Client: How does a small helical binder grip a surface rich in polar and charged groups that water already satisfies? My target is a HEPN domain-containing protein from Selenomonas sp.

Target: MSGDETLLDIAKRNFVTAETMMKLVEADDGYLNVVGYHAEQAIELAIKHYLETHGIKYPMTHDISQLTARIPDEAMEPFEDIENSAANITNMEAKTRYIKNYRLSRRIVEKALHQAEGIIKWLANESAGDKDK

Starting binder: MIRLKREIKFIANQLILAGRRLIEELGIDPETVANAAVAALRQWVEDKAKSLSEEERRAFYALREEAAEQMRRRLLQ

Folding the sequences together gives this model.
Amino acid sequence: MSGDETLLDIAKRNFVTAETMMKLVEADDGYLNVVGYHAEQAIELAIKHYLETHGIKYPMTHDISQLTARIPDEAMEPFEDIENSAANITNMEAKTRYIKNYRLSRRIVEKALHQAEGIIKWLANESAGDKDK
Amino acid sequence: MIRLKREIKFIANQLILAGRRLIEELGIDPETVANAAVAALRQWVEDKAKSLSEEERRAFYALREEAAEQMRRRLLQ
Repeated sequence: MSGDETLLDIAKRNFVTAETMMKLVEADDGYLNVVGYHAEQAIELAIKHYLETHGIKYPMTHDISQLTARIPDEAMEPFEDIENSAANITNMEAKTRYIKNYRLSRRIVEKALHQAEGIIKWLANESAGDKDK
Repeated sequence: MIRLKREIKFIANQLILAGRRLIEELGIDPETVANAAVAALRQWVEDKAKSLSEEERRAFYALREEAAEQMRRRLLQ
């Protein structure tokens, strides 16, 4: 495959996967964990994409708050909602792989989907915002 | 002001993650963990406040109370 792929491209695929799997939750609520896992991956990759494209080094971690801590104060506004939810988002990756009978709540998963969508859309439009200051 | 708010949020998120591990992996009572997390936040705030102006300190203490309430809610849910 081409070497042109970005972390935002990978984030978008995780978001689409999460959005699609959400349709299965009505039949089997075990899919809440699948949706949450992919929503976390979408958010994590979106943040890493921002940091990478702005030349900001970041640790190799799934800890959302450690990633958002690297964002400059002046650029923080679009990430603020994610920062407020960082522990919940981090746990969607940490707790959904191995823990039997664990279920993410529908409300928290829906919020994470909304947050993933919002940050991905914002990143897609960032070049226009940067020029406007 | 923005930096102080972000520092509190970072510490609070880290304490929530650590506290959840204590509850879920070690079976420690959630109320005990929440009290310890709030105490740790308060100690961190007191240490940081020593370097702040009076106005910054007052704002910081307000942020502390907001963060402590949220931390307890997330650990006791």

Consultant: It must repay the cost of displacing that water. All structures and binding effects here are computed, with nothing measured. Each substitution is made in the working design, the best binder so far, and is kept only if the result outperforms it.

Client: What does K9H do in the first helix?

Consultant: Lys9 has no assignable partners, since the starting binder cannot be placed reliably. The design comes out behind in the prediction. Its placement is also uncertain, so contacts offer no explanation.

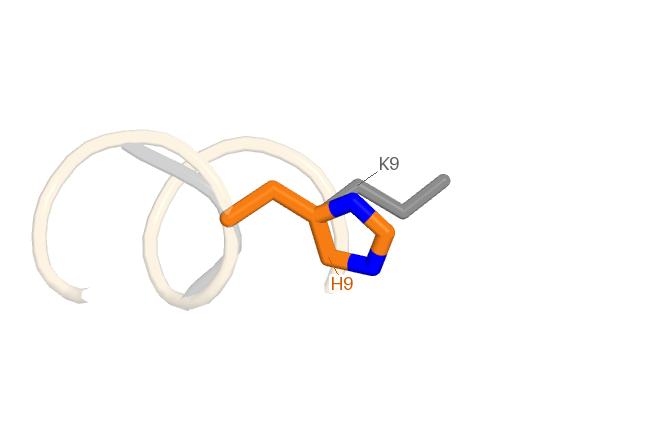
K9H, with the old binder overlaid on the new pose, old side chain gray and new orange; target residues, otherwise blue, are too distant to draw. Here and below, any dashes link polar atoms that lie close in one sampled model; a bond that most other predictions lack is treated as absent in the text.

Client: And R6L, K9R and R74M together?

Consultant: The original residues likewise lack dependable contacts. This design underperforms in silico and remains unplaced, with no single substitution to blame.

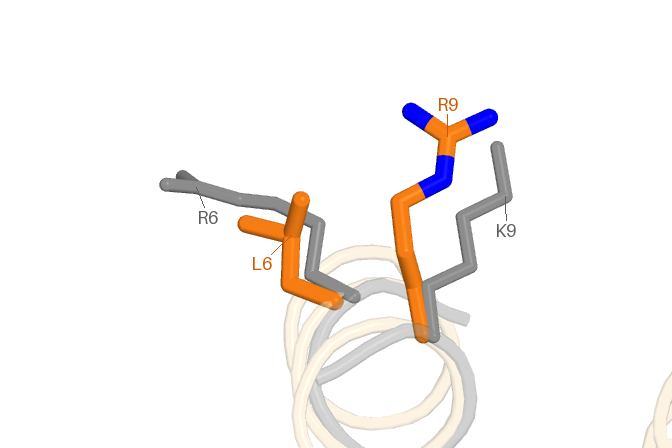
R6L and K9R, with the old binder overlaid on the new pose and no target residue nearby.

Client: What about K9I, at that same lysine?

Consultant: It is a far better predicted binder and becomes the working design. A defined pose appears, with Ile9 against target Glu83 and Asn84. Since histidine fails to help, a branched hydrocarbon probably suits the carbon portions of those residues.

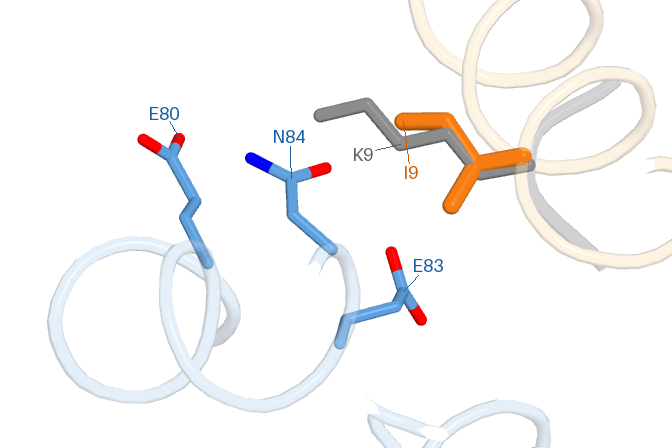
K9I with target Glu80, Glu83 and Asn84.

Client: E24D shortens the binder's salt bridge partner for target Lys95. What follows?

Consultant: A weaker binder is expected. Asp24 keeps the bridge, but binder Arg20 loses its hydrogen bonds to target Asn88 and Asn91, and binder Ile2 leaves target Asp73. Those losses may outweigh some added packing.

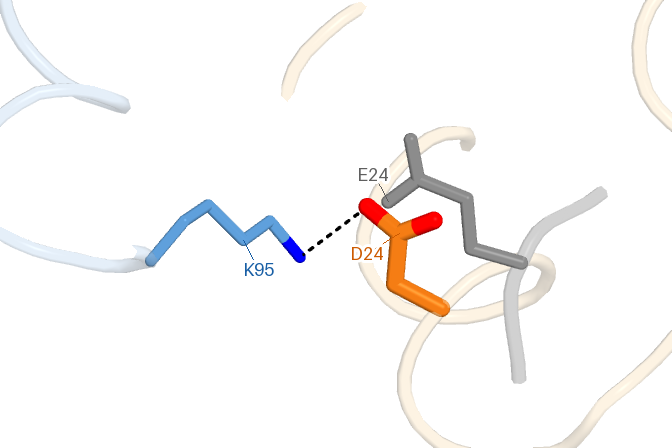
E24D with target Lys95.

Client: And Q14N, where the glutamine hydrogen-bonds to target Asp63?

Consultant: It is predicted to be very damaging. Asn14 only grazes target Asp63, Ser65 and Gln66, suggesting that the amide needs glutamine's extra carbon to reach.

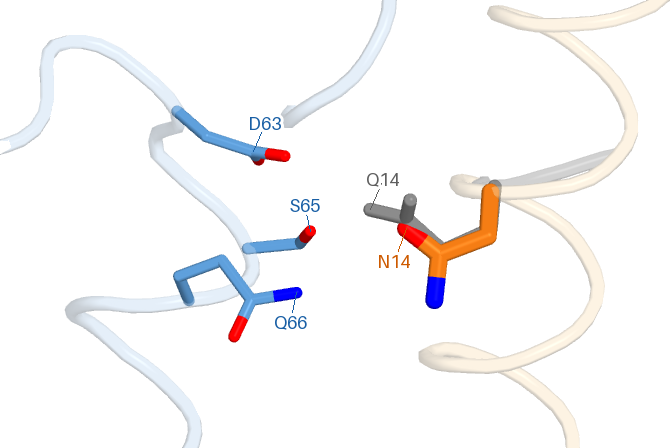
Q14N with target Asp63, Ser65 and Gln66.

Client: Suppose Q14N comes with R6F and R74Y?

Consultant: Binder Arg6 bonds to the target backbone at Thr68 and Ile71, pairs with Asp73 and Glu83, and rests on Met76. Binder Arg74 bonds to target Asn84's backbone. The design falls far behind in the prediction, with no reliable placement. Phenylalanine cannot supply arginine's polar bonds, although Q14N is already costly alone.

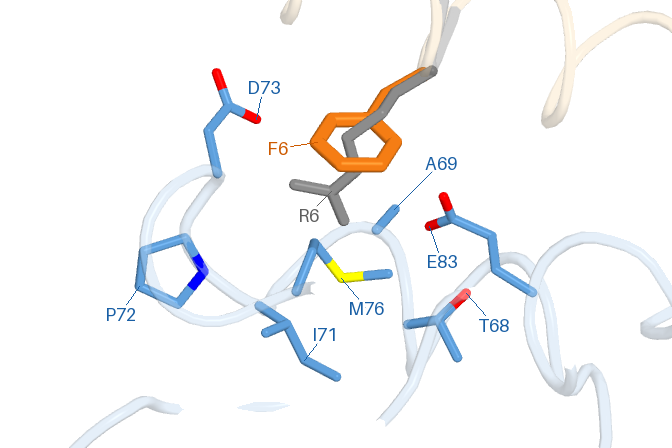
R6F overlaid on the earlier pose, with target residues including Thr68, Ile71, Asp73, Met76 and Glu83.

Client: How does I2H fare, given that the isoleucine leans on target Asp73?

Consultant: It gives a poorer predicted binder. His2 touches the same aspartate, so the contacts leave this unexplained.

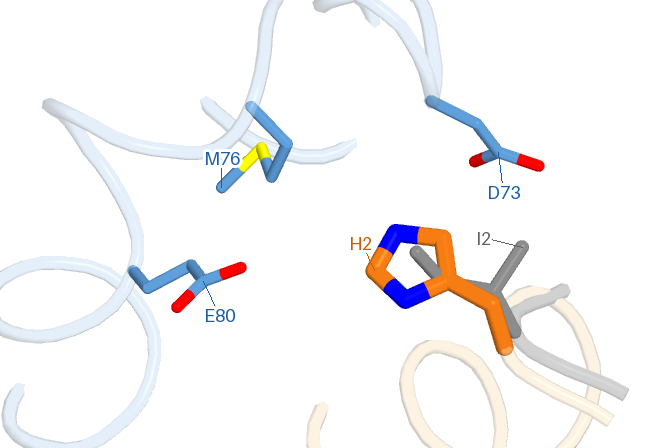
I2H with target Asp73, Met76 and Glu80.

Client: What happens with N13R?

Consultant: Binder Asn13 hydrogen-bonds to the target backbone at Glu83, Ala86 and Ala87, nestling against the alanines. The design underperforms badly in silico. The pose changes and Arg13 finds no lasting partner, probably because it is too long for that niche.

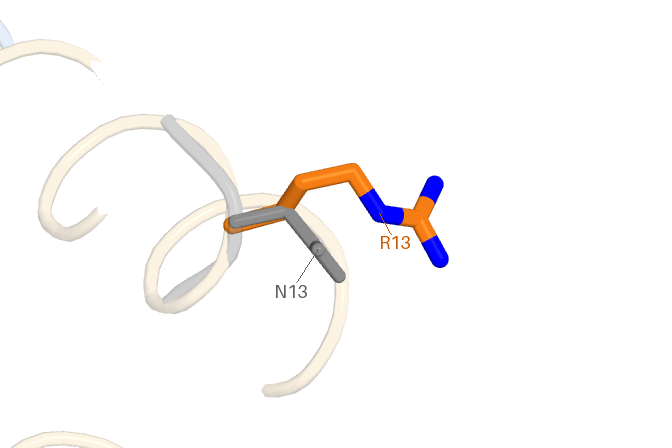
N13R, with the old binder overlaid on the new pose and no target residue in range.

Client: And F10L, replacing a ring that lies across target Ser65, Gln66 and Ala69?

Consultant: The design is expected to be a much weaker binder. Its placement becomes uncertain, suggesting that leucine cannot replace the broad, flat aromatic surface.

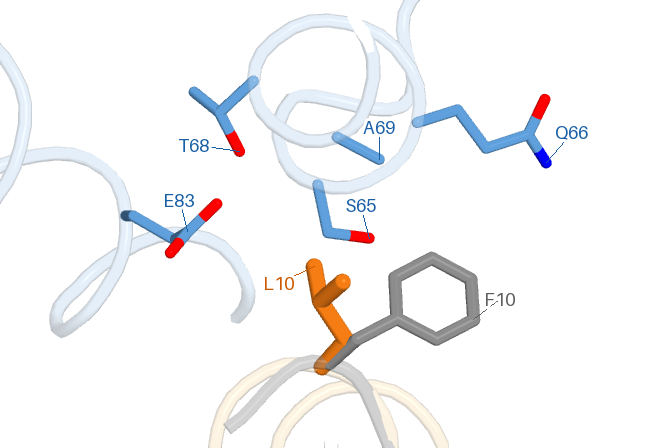
F10L with target Ser65, Gln66, Thr68, Ala69 and Glu83.

Client: R74S changes the third-helix residue that bonds to target Asn84's backbone. What is the result?

Consultant: It is predicted to be advantageous and is carried forward. Ser74 has no persistent target contact, while binder Glu24 gains packing against target Lys95. Removing a bulky charge may ease the fit, but the contacts do not establish that.

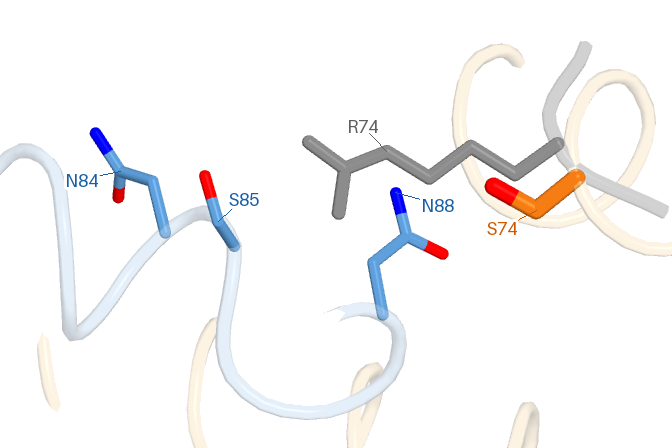
R74S with target Asn84, Ser85 and Asn88.

Client: What about R3Y, F10L and N13M?

Consultant: Binder Arg3 forms a salt bridge with target Asp73, Phe10 covers the patch around target Gln66, and Asn13 bonds to the target backbone. The design comes out far behind in the prediction. It sits differently, with none of the new residues steadily engaged. F10L alone could account for the drop.

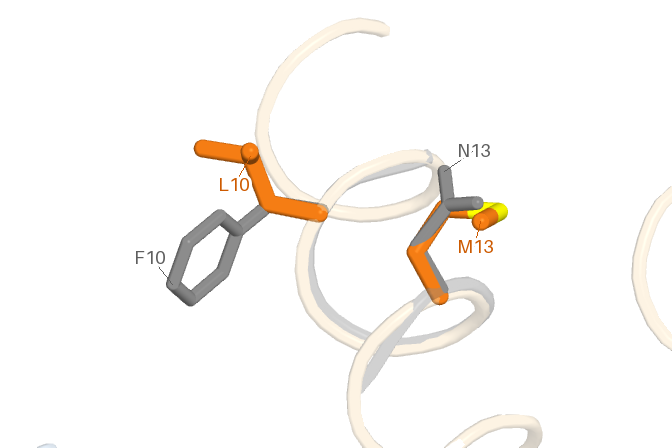
N13M and F10L, with the old binder overlaid on the new pose and no target residue nearby.

Client: And R20Q? That arginine bonds to target Asn88 and Asn91, near the like charge of target Lys95.

Consultant: It underperforms in silico. Gln20 retains only the Asn91 bond. Charge relief and a new salt bridge from binder Lys5 to target Glu80 apparently do not compensate.

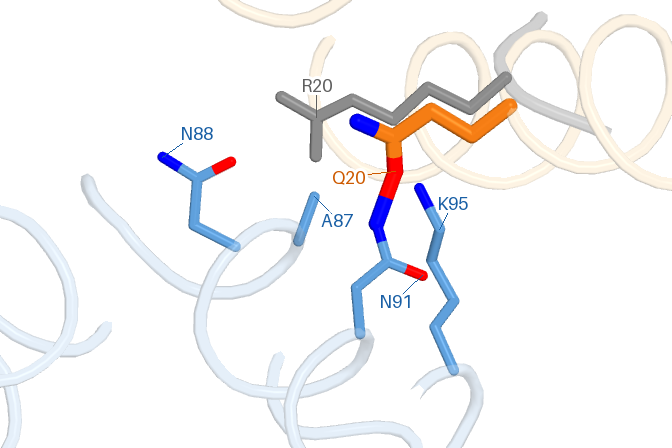
R20Q with target Ala87, Asn88, Asn91 and Lys95.

Client: What does N13S do, where the asparagine holds the backbone of target Glu83 and Ala87?

Consultant: It makes a far poorer predicted binder. Ser13 bonds to target Ser65 instead. With both larger and smaller residues faring badly, asparagine's particular reach and amide geometry seem important.

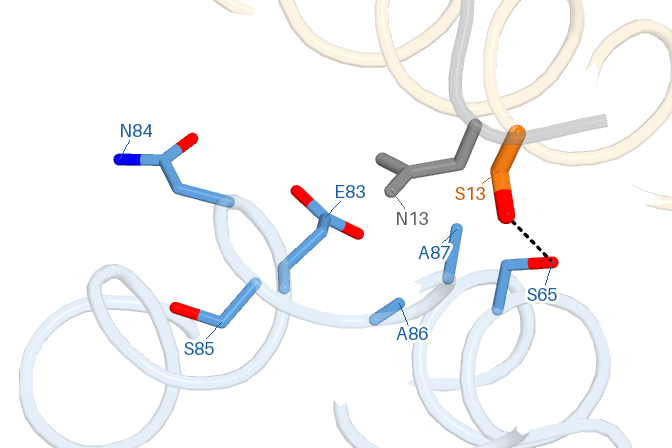
N13S with target residues including Ser65, Glu83, Ala86 and Ala87.

Client: How about R6L, I9R and L17H?

Consultant: Binder Arg6 holds its network around target Asp73, Ile9 meets target Glu83 and Asn84, and Leu17 meets target Ala87 and Thr90. The combination is predicted to be severely damaging. No dependable pose remains, plausibly because polar and nonpolar roles are reversed, though individual effects cannot be separated.

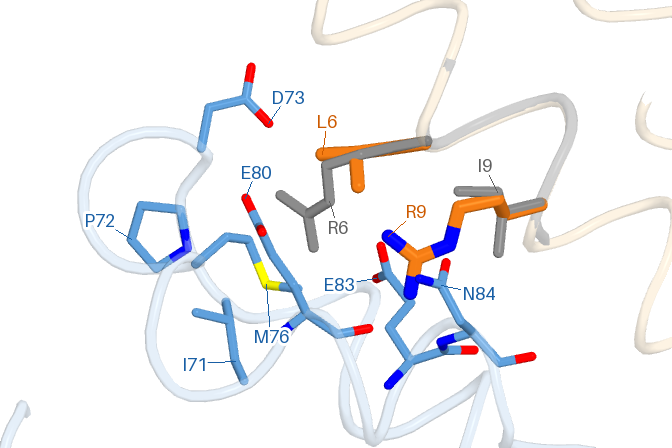
R6L and I9R overlaid on the earlier pose, with target residues including Asp73, Met76, Glu83 and Asn84.

Client: And I16F, where the isoleucine touches target Ala87?

Consultant: A much weaker binder is expected. Phe16 still touches Ala87, but binder Arg20 loses its bonds to target Asn88 and Asn91. The ring may crowd this neighbor one helical turn away.

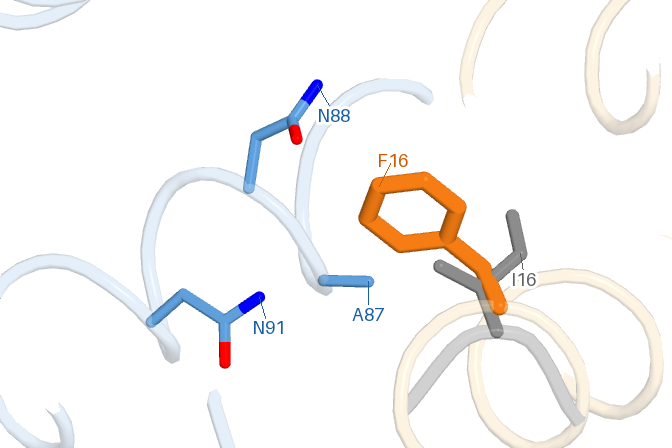
I16F with target Ala87, Asn88 and Asn91.

Client: What of A12K, at an alanine with no regular target partner?

Consultant: It comes out ahead in the prediction and joins the working design. Lys12 hydrogen-bonds to target Asn84's backbone, probably spanning a gap that alanine cannot.

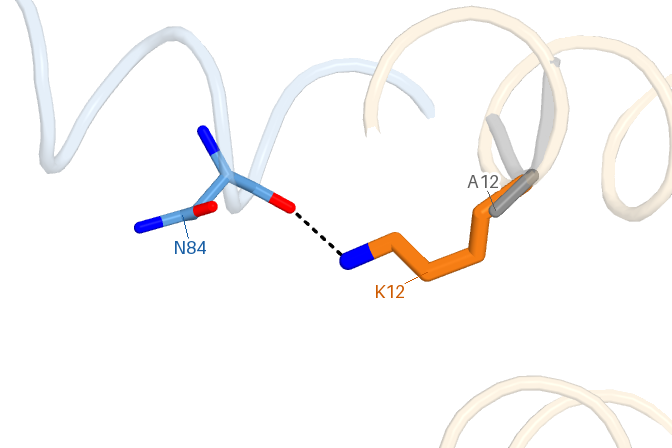
A12K with target Asn84.

Client: And R20S, E24D and A68I?

Consultant: Binder Arg20 bonds to target Asn88 and Asn91, Glu24 pairs with target Lys95, and binder Ala68 has no stable target contact. The design outperforms in silico, and all three are kept. Ser20 bonds to Asn91, Asp24 holds Lys95 and touches target Ile99, and Ile68 stays unengaged. Binder Ser74 now bonds to Asn88, and binder Asn13 meets target Ser65. Serine may relieve repulsion near Lys95, but no substitution can take sole credit. E24D is unfavorable alone in an earlier design, so context probably matters.

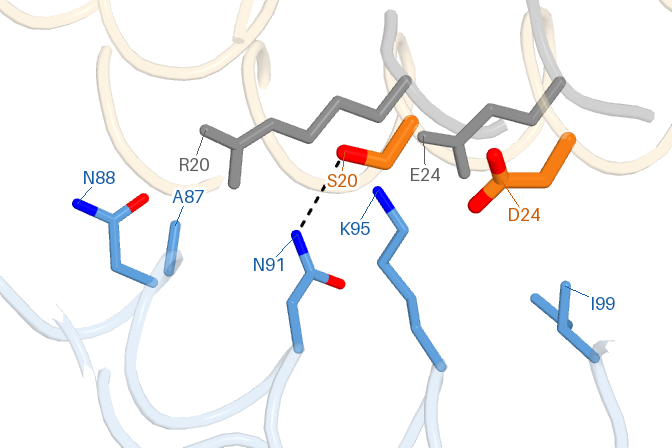
R20S and E24D with target Ala87, Asn88, Asn91, Lys95 and Ile99.

Client: Which design is best overall?

Consultant: This one, a far better predicted binder than the start, with a confidently modelled interface. It carries K9I, A12K, R20S, E24D, A68I and R74S.

Final binder: MIRLKREIIFIKNQLILAGSRLIDELGIDPETVANAAVAALRQWVEDKAKSLSEEERRAFYALREEAIEQMRRSLLQ

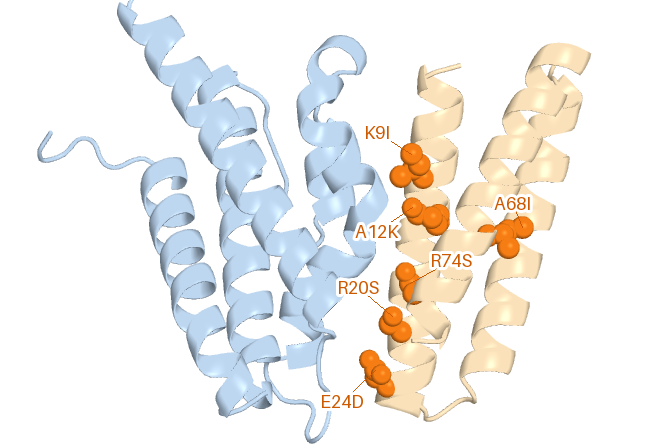
The final complex, with the target pale blue, the binder pale orange and side chains differing from the start as orange spheres.

Client: So what does this target want from a binder?

Consultant: The predictions favor one helix combining nonpolar packing with well-placed polar groups. On the binder, that means aliphatic Ile9, Ile16 and Leu17, aromatic Phe10, and Arg6 facing target Asp73 and Glu83, with binder Ile2 and Arg3 alongside. Binder Lys12 and Asn13 bond to the target backbone, and Gln14 reaches target Asp63. Small polar residues at binder positions 20 and 74 and an acid at 24 work in combination. Arg3, Arg6 and Leu17 are never changed alone, so their individual importance is less certain.

The predictions disfavor lysine or histidine at binder position 9, leucine at 10, resizing the amides at 13 and 14, and a bulky ring at 16.